# Redesigning a nanobody against a BsuPI domain protein

The target was a protein from Pseudomonadota containing an intracellular proteinase inhibitor BsuPI domain, and the sequence used may be just one domain of it.

Target sequence: MGKIYSTPLFFQVIIDRMNLHCYSILLAVGLLAGPARLLAESTVQVEFIPRTPDQMGAFYEARGFPTPMLDLLSKQCFITVRIHNTGQQTIWLDLDSWEFSSGGKPLRRFHRNHWKPIWKNMQIPMAKQSTFRWTLLPEKLDYQPQEVEGGNIILPRVSTPISLKARFATDSDQQGPVITYTNDTLQCAYDSPE

The site combined helical surface, strands and adjoining loops, with hydrophobic side chains among charged ones. The binder was a nanobody of 114 residues.

Starting sequence: QVQLQESGGGLVQAGGSLRLSCAASGSISDSDLMGWYRQAPGKQREFVAISFWEIIRSAGSVKGRFTISRDNAKNTVYLQMNSLEPEDTAVYYCNVDPGSGEYWGQGTQVTVSA

Predicted complex (target, then binder):
């Protein structure tokens, strides 16, 4: 097994939930109210684990994916994402709000709906389409306090490091503060041929 | 060949809890795709929860109520089902995929009475 596997860096997102106006209010209240510092402890933990083409090929082949499906997927950059809401408030994932770039150029993540017409044109059985869909990180998902869910995201394969900015809303209407997580060292994983 | 044996099903009142177990005859690892599916009478088998590597994914209809877990030392997969509803009545199937093939249990009946 001569596969190259990039171990993900585990990053704890520190919430920048305050603008300058809020800092003035909290300074006045914080001297009188000790619980204000507890509100600043809200965090989300995001783990990114790049998977090699051989890892994803074996994973889906074991689920009976047909060769045309495996061949297409082997050309992509798979990153397994695990998200743990360690804070005290519900947060909302919306993958369309996440930004990706590589080599200073925008990198477009494949939306889960990108694949549906492709599988239809390949006449892929619905059972395999469904299995593929369930292994993807949902496009939108709420995370209650202490909740853990994850899944795969798929990017075009690039040879340069990937910069990403992950965002989580703190209300369902996305009108409140945003939790931002950044990772500038993500890389697509490569197999190590011998 | 891996053999799977589900247990823990039964009759339960709405709002109750059950824990399903699925014992595997072979070793299972974190990279194995493990899942629970269910089939109600007259319906197609549907996804309930899966686990692979560090990941848990749950169907929207059970998220927050059902939790998949595994104990690799015991070669066992669990489904903790809380706040059960009559609509959860189904045969529950365990699925384990060790990378060499796909294996299913025979199923365990869960019946939730109003």
């Amino acid at each position: 097994m001569g596969k190259i596997y990039s171990t993900p860096l585990f990053f704890q997102v520190i919430i920048d939930r305050m603008n300058l106006h809020c800092y003035s209010i909290l300074l006045a209240v914080g001297l009188l109210a000790g619980p204000a510092r507890l509100l600043a402890e809200s965090t989300v933990q995001v783990e990114f684990i790049p998977r090699t083409p051989d890892q994803m090929g074996a994973f889906y082949e074991a689920r009976g994916f047909p060769t045309p499906m495996l061949d297409l997927l082997s050309k992509q950059c798979f990153i397994t994402v695990r998200i743990h809401n360690t804070g005290q408030q519900t947060i909302w994932l919306d993958l369309d709000s996440w930004e990706f770039s590589s080599g200073g150029k925008p990198l477009r993540r494949f939306h889960r709906n990108h694949w549906k017409p492709i599988w239809k044109n390949m006449q892929i059985p619905m059972a395999k389409q469904s299995t593929f869909r369930w292994t993807l990180l949902p496009e939108k998902l709420d995370y209650q306090p202490q909740e853990v869910e994850g899944g795969n995201i798929i990017l075009p394969r690039v040879s340069t490091p990937i910069s990403l900015k992950a965002r989580f809303a703190t209300d369902s209407d996305q009108q409140g503060p945003v939790i931002t997580y950044t990772n500038d060292t993500l890389q697509c994983a490569y197999d190590s041929p011998e | 060949q891996v053999q799977l044996q589900e247990s823990g099903g039964g009759l339960v009142q709405a709002g109750g809890s059950l824990r399903l177990s699925c014992a595997a005859s072979g070793s299972i690892s974190d990279s194995d795709l493990m899942g629970w599916y269910r089939q109600a009478p007259g319906k197609q088998r549907e996804f309930v929860a899966i686990s692979f590597w560090e990941i848990i994914r749950s169907a929207g209809s059970v998220k927050g109520r059902f939790t998949i877990s595994r104990d690799n030392a015991k070669n066992t997969v669990y489904l903790q089902m809380n706040s059960l509803e009559p609509e959860d009545t189904a045969v529950y199937y365990c699925n384990v995929d060790p990378g060499s093939g796909e294996y299913w249990g025979q199923g365990t009946q869960v019946t939730v009475s109003a």

Residues are numbered sequentially along each chain, not by an antibody scheme. All structures and binding effects described here were predicted by computer, and none was measured in a laboratory.

Initially, the binder's CDR2 loop spanned the target's Arg51, Phe59, Trp134 and Glu149, while CDR1 and CDR3 met the target's Arg63. Framework residues also took part. Each step made substitutions in the running best and was compared with it.

## Step 1

Changing aspartate 97 to glycine in CDR3 raised computed binding. The aspartate had rested against the target's Arg63 without forming a salt bridge, whereas glycine only grazed Ala62 and Arg63. Removing a crowded or poorly paired charge may have helped. This design became the running best.

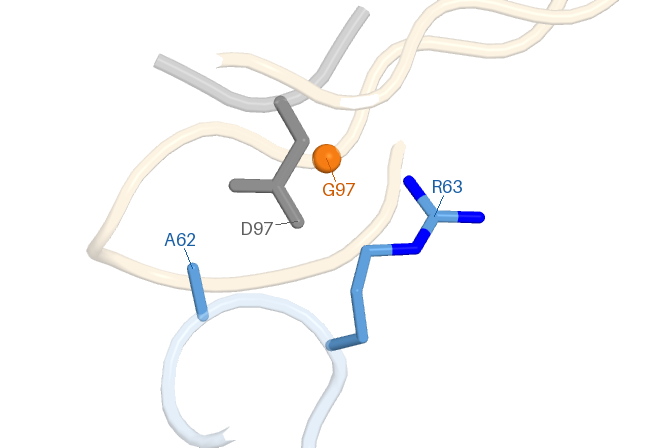
Aspartate 97 to glycine near the target's Ala62 and Arg63, with the old side chain gray, the new one orange and target residues blue. Each close-up shows one of several predicted models, with close polar atoms joined by dashes; the text follows the consensus of the predictions, so the two can differ.

## Step 2

With glutamate 54 to tryptophan and serine 58 to isoleucine, both in CDR2, computed binding went down sharply. Tryptophan lay against the target's Ile49, Arg51 and Arg82 but could not replace glutamate's salt bridge to Arg51. Isoleucine lost serine's hydrogen bonds to the target's Glu149. Either loss could have mattered, and neither substitution was kept.

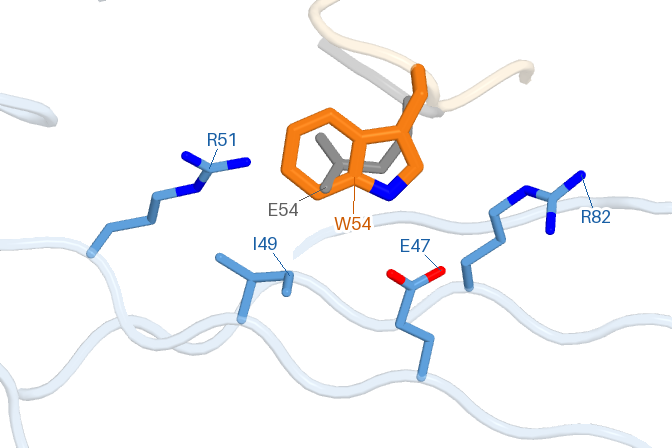
Glutamate 54 to tryptophan beside the target's Ile49, Arg51 and Arg82.

## Step 3

Leucine 33 to serine in CDR1, tryptophan 53 to leucine in CDR2 and glycine 99 to asparagine in CDR3 gave a design expected to be a weaker binder. Ser33 gave up leucine's packing against the target's Phe59, Arg63 and Thr135. Leu53 kept tryptophan's neighbours, and Asn99 only brushed the target. The binder's Asn95 also lost its hydrogen bond to Arg63. The running best stayed.

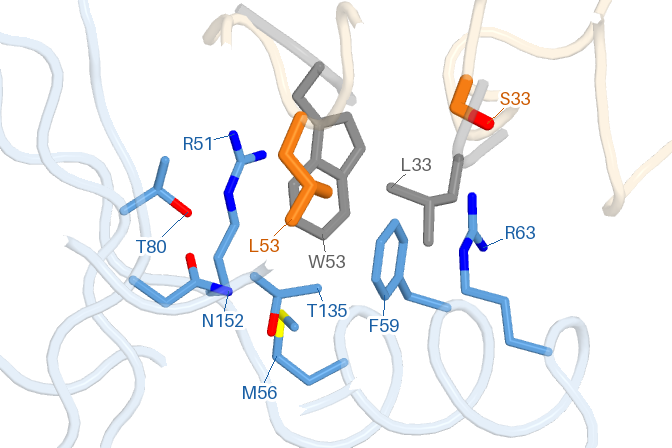
Tryptophan 53 to leucine and leucine 33 to serine, with the target's Arg51, Met56, Phe59, Arg63 and Thr135.

## Step 4

This step combined tryptophan 53 to methionine, glutamate 54 to tyrosine and glycine 97 to asparagine. Computed binding fell steeply. Tyr54 hydrogen-bonded to the target's Glu47 and Arg82, but the salt bridge to Arg51 was gone. Met53 retained tryptophan's partners, and Asn97 made a backbone hydrogen bond to the target's Arg63, while the binder's Leu33 lost packing. The new bonds apparently did not compensate, and the set was dropped.

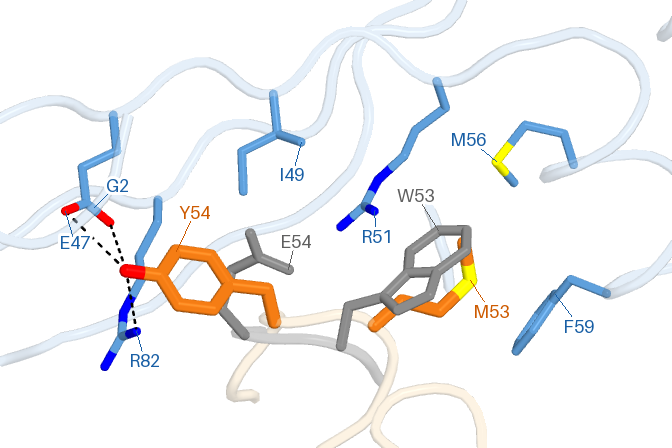
Tryptophan 53 to methionine and glutamate 54 to tyrosine near the target's Glu47, Arg51, Met56, Phe59 and Arg82.

## Step 5

Tryptophan 53 to leucine, on its own, lowered computed binding. Leucine still met the target's Arg51, Met56 and Phe59 and added a backbone hydrogen bond to Arg51, although the binder's Glu54 lost contact with Ile49. The broad indole ring probably covered this patch more fully, so matching partners did not mean matching fit. Tryptophan stayed.

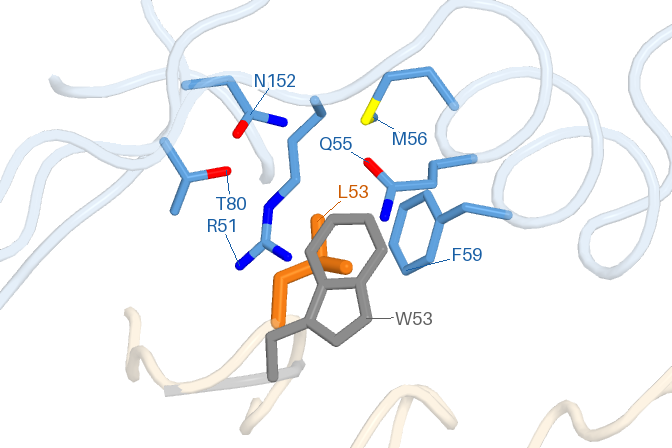
Tryptophan 53 to leucine beside the target's Arg51, Met56 and Phe59.

## Step 6

The design carrying glutamate 54 to tryptophan and asparagine 95 to glutamine was expected to be a weaker binder. In CDR3, Gln95 preserved the hydrogen bond to the target's Arg63 and added packing there. Trp54 merely skimmed the target's Arg82, losing both Ile49 and the Arg51 salt bridge. That made position 54 the likelier cause. Both were discarded.

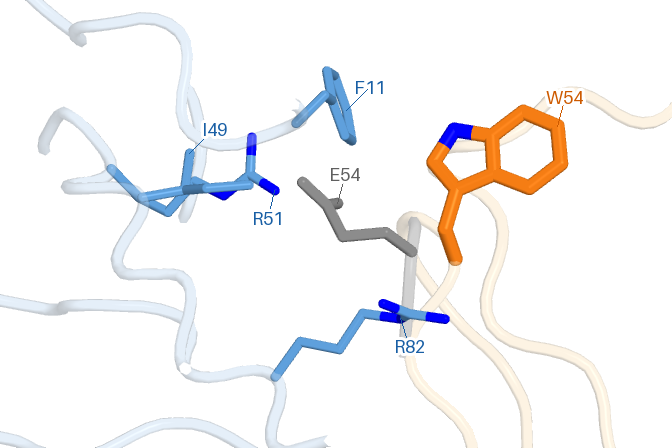
Glutamate 54 to tryptophan with the target's Ile49, Arg51 and Arg82.

## Step 7

Leucine 33 to tyrosine and arginine 57 to lysine brought a large drop in computed binding. In CDR2, Arg57 had hydrogen-bonded to the target's backbone at Trp134 and Leu136, lain against Pro138 and Gly150, and paired with Glu149. Lysine kept only Trp134 packing and the Leu136 bond, plausibly because an amine cannot bridge as widely as a guanidinium group. Tyr33 also lost the target's Thr135 and a backbone bond to Arg63. Neither was carried forward.

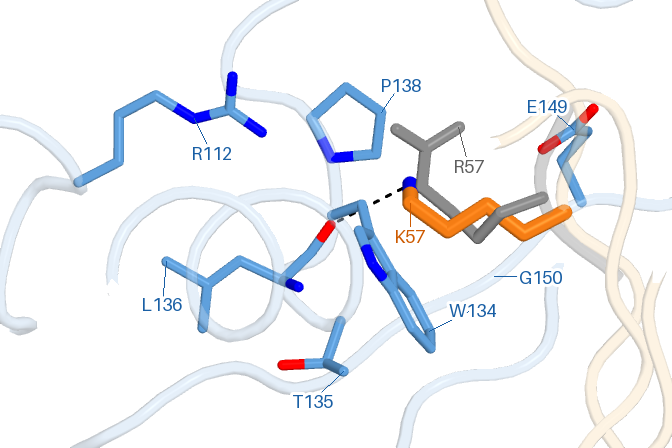
Arginine 57 to lysine among the target's Trp134, Leu136, Pro138, Glu149 and Gly150.

## Step 8

After isoleucine 55 to lysine in CDR2 and proline 98 to isoleucine in CDR3, the design was expected to be a far weaker binder. Ile55 had sat against the target's Thr80, Arg82 and Gly150, where a positive charge might be unwelcome, while Pro98 had hardly reached Ala62. Neither new residue could be placed reliably, so this explanation remained tentative. The pair was rejected.

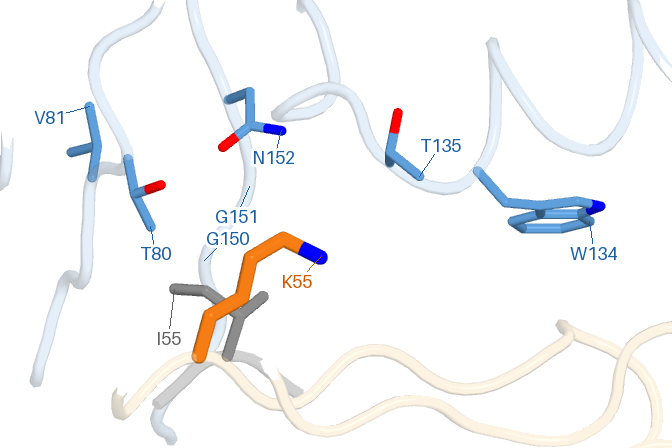
Isoleucine 55 to lysine near the target's Thr80, Val81 and Gly150.

## Step 9

Serine 31 to aspartate in CDR1 accompanied arginine 57 to lysine, and computed binding went down a long way. Ser31 had only grazed the target's Phe59, and aspartate found no lasting partner. Lys57 bonded to the target's backbone at Leu136 and Gly150 but lacked the Glu149 salt bridge. The binder's Ile56 and Ser58 lost hydrogen bonds too, suggesting that arginine supported its neighbours. The running best was unchanged.

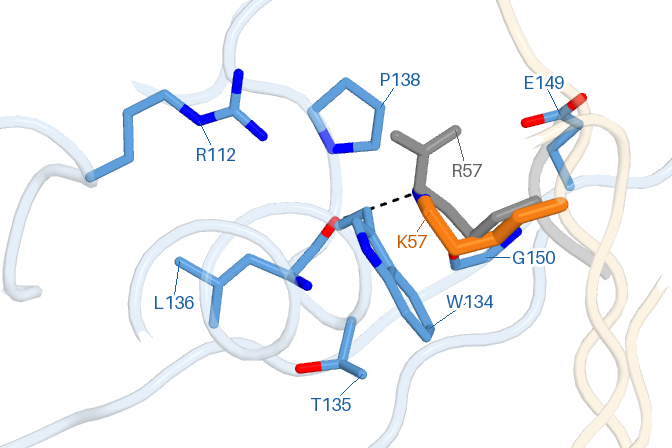
Arginine 57 to lysine with the target's Trp134, Leu136, Glu149 and Gly150.

## Step 10

Computed binding declined with asparagine 95 to tryptophan alone. The residue exchanged its hydrogen bond to the target's Arg63 for packing against Trp134. Although the binder's Ser31 and Gly64 gained backbone hydrogen bonds, a compact polar residue seemed to suit this position better than a bulky ring. Asparagine remained.

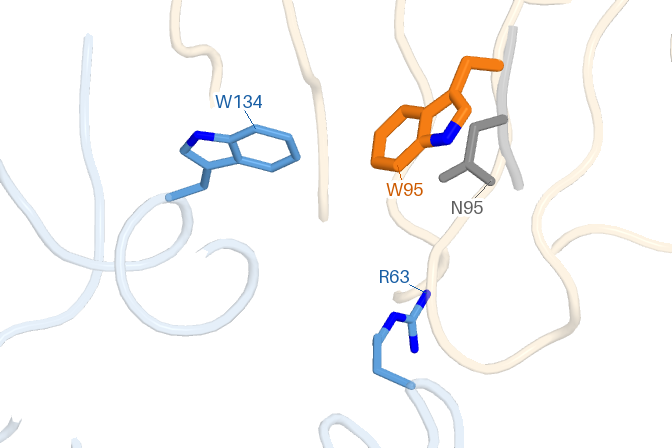
Asparagine 95 to tryptophan with the target's Arg63 and Trp134.

## Step 11

Leucine 33 to methionine, serine 58 to tyrosine and glycine 97 to asparagine together reduced computed binding. Met33 lost the target's Thr135 and the backbone bond to Arg63. Tyr58 kept the backbone bond to the target's Glu149 but replaced the side-chain bond with packing. Asn97 added little, and the binder's Asn95 let go of Arg63. No single cause stood out, and none was kept.

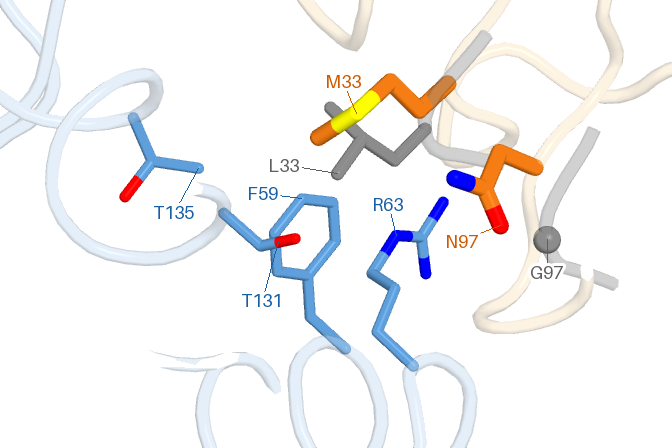
Leucine 33 to methionine and glycine 97 to asparagine near the target's Phe59, Arg63 and Thr135.

## Step 12

Isoleucine 50 to phenylalanine, in CDR2, was expected to make a weaker binder. Isoleucine had touched the target's Trp134 and Thr135, whereas phenylalanine met only Trp134. The flat ring probably fitted less well than the smaller branched chain, so isoleucine stayed.

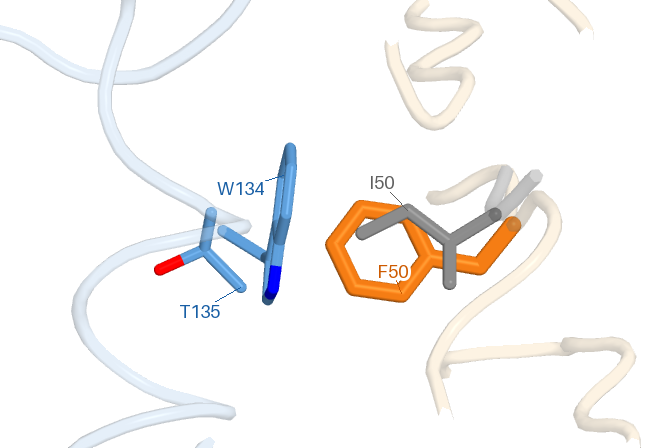
Isoleucine 50 to phenylalanine beside the target's Trp134 and Thr135.

## Step 13

With proline 98 to leucine and glycine 101 to arginine in CDR3, computed binding went up. Both positions went from grazing the target's Ala62 to making backbone-to-backbone hydrogen bonds with it, and the binder's Ser100 bonded to the backbone of Glu61. Replacing proline frees an amide hydrogen and replacing glycine limits flexibility, so the gain may have come from loop shape. The pair entered the running best.

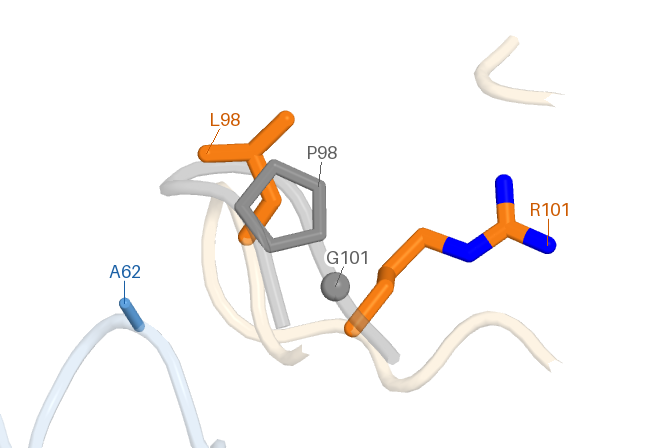
Proline 98 to leucine and glycine 101 to arginine near the target's Ala62.

## Step 14

Leucine 33 to serine and isoleucine 55 to valine yielded a design expected to be a stronger binder. Ser33 kept the target's Phe59 and the backbone bond to Arg63, and its hydroxyl now bonded to Arg63 too. Val55 retained the target's Thr80, Arg82 and Gly150, though the binder's Ile50 lost its packing. Serine had made no such bond in step 3, suggesting that its value depended on its surroundings. Both substitutions were carried forward.

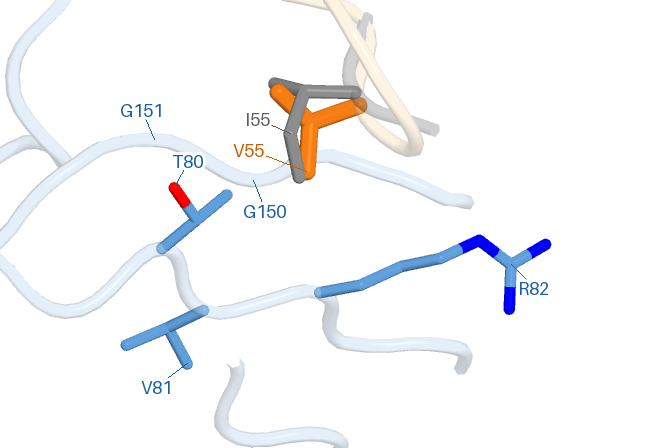
Isoleucine 55 to valine beside the target's Thr80, Arg82 and Gly150.

## Step 15

Glutamate 54 to glycine, with glycine 97 to asparagine, cut computed binding severely. Gly54 lost packing against the target's Ile49, the Arg51 salt bridge and a backbone bond to Arg82. Asn97 leaned on the target's Arg63, while the binder's Glu102 lost salt bridges to Arg63 and Lys128. Both loops had thus given up charge pairs, and the design was set aside.

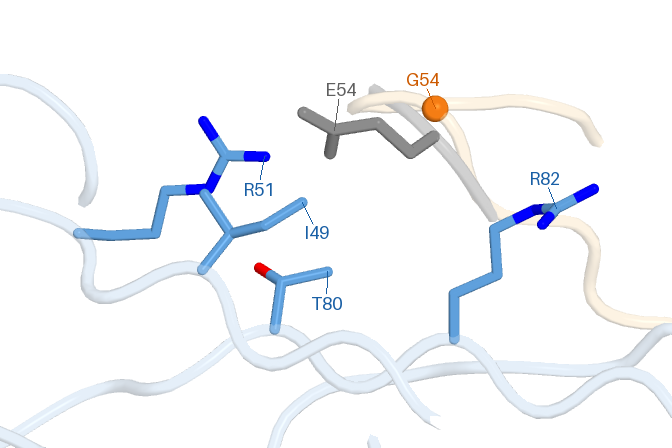
Glutamate 54 to glycine with the target's Ile49, Arg51 and Arg82.

## Step 16

Valine 55 to leucine, arginine 57 to lysine and serine 100 to tyrosine produced what was expected to be a much weaker binder. Leu55 and Tyr100 extended their packing to the target's Gly151 and Ala58, respectively. Lys57 kept the Glu149 salt bridge this time but lost the target's Pro138 and the Trp134 backbone bond, and the binder's Ile56 lost its bond to Gly150. Charge alone seemed unable to replace arginine. All were dropped.

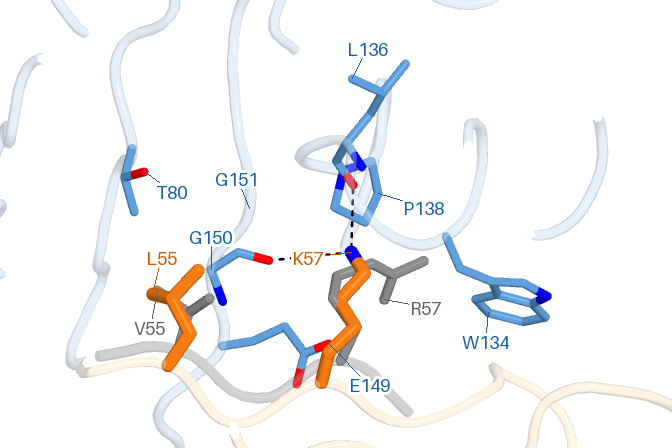
Arginine 57 to lysine and valine 55 to leucine among the target's Thr80, Trp134, Leu136, Glu149 and Gly151.

## Step 17

Computed binding rose with methionine 34 to serine in CDR1, serine 58 to isoleucine and serine 100 to arginine. Arg100 turned simple contact with the target's Glu61 into a salt bridge and lay against Ala58. Ile58 kept only the backbone bond to the target's Glu149, and Ser34 lost methionine's faint touch on Arg63. The binder's Asp32 now paired with Arg63, and its Tyr37 and Ile50 engaged Trp134, although Ser33 and Arg57 shed some packing. Credit could not be divided, and all three joined the running best.

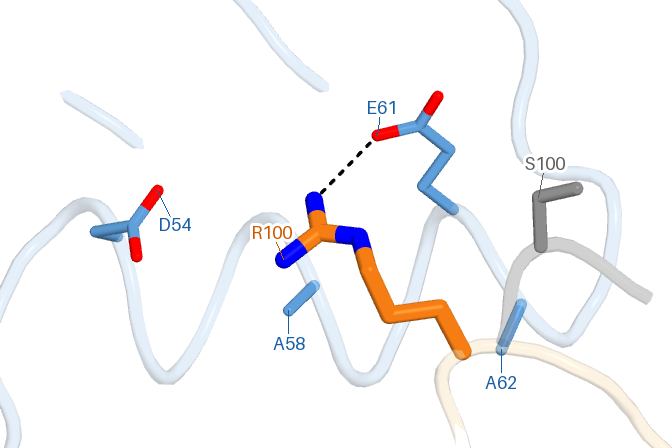
Serine 100 to arginine near the target's Asp54, Ala58, Glu61 and Ala62.

## Step 18

Arginine 100 to histidine left computed binding about the same. Histidine lost the salt bridge to the target's Glu61 and only brushed Ala58 and Ala62. The contacts did not explain this tolerance, but it suggested that the bridge had not driven the previous gain. Arginine was retained.

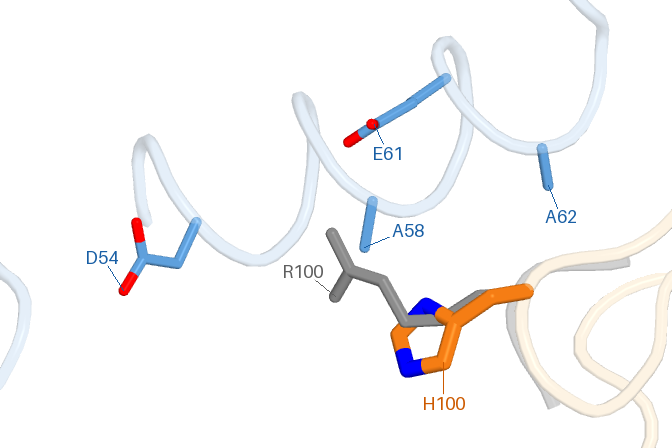
Arginine 100 to histidine near the target's Ala58, Glu61 and Ala62.

## What this target favored

The overall best came from step 17. It carried Ser33, Ser34, Val55, Ile58, Gly97, Leu98, Arg100 and Arg101, had a confidently predicted interface, and was expected to be a much stronger binder than the start.

Final sequence: QVQLQESGGGLVQAGGSLRLSCAASGSISDSDSSGWYRQAPGKQREFVAISFWEVIRIAGSVKGRFTISRDNAKNTVYLQMNSLEPEDTAVYYCNVGLGRREYWGQGTQVTVSA

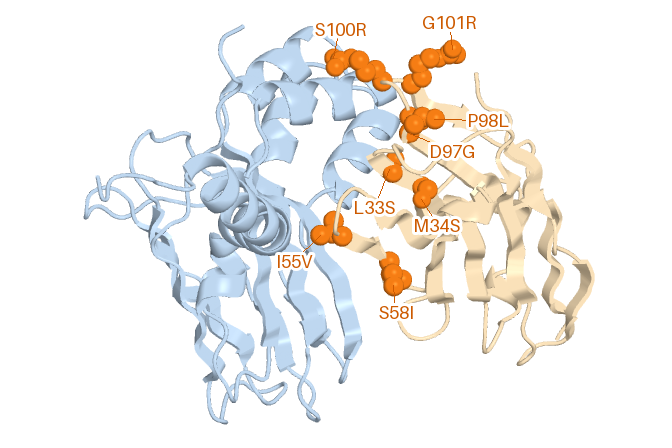
The final complex, with the target pale blue, the binder pale orange and side chains that differ from the start as orange spheres.

The predictions favored a precisely fitted CDR2. On the binder, that meant Trp53 over the target's Met56 and Phe59, Glu54 paired with Arg51, a compact hydrophobic residue at 55, and Arg57 bridging Glu149 and the backbone at Trp134 and Leu136. Positions 56 and 58 bonded through their backbones, so serine at 58 was dispensable.

The binder's Phe47, Ile50 and Phe52 surrounded the target's Trp134, and its Lys63 paired with Asp142 and Glu147, though of these only Ile50 was varied. Near the target's Ala62 and Arg63, the predictions favored Asp32 and Ser33 as polar partners, glycine at 97, and a CDR3 able to make backbone bonds. Position 100 accepted arginine or histidine.

The clearest things to avoid, each tested alone, were leucine at 53, phenylalanine at 50 and tryptophan at 95. Every design that replaced Glu54, put lysine at 55 or 57, or put asparagine at 97 was also predicted to bind more weakly, though those substitutions always came with others.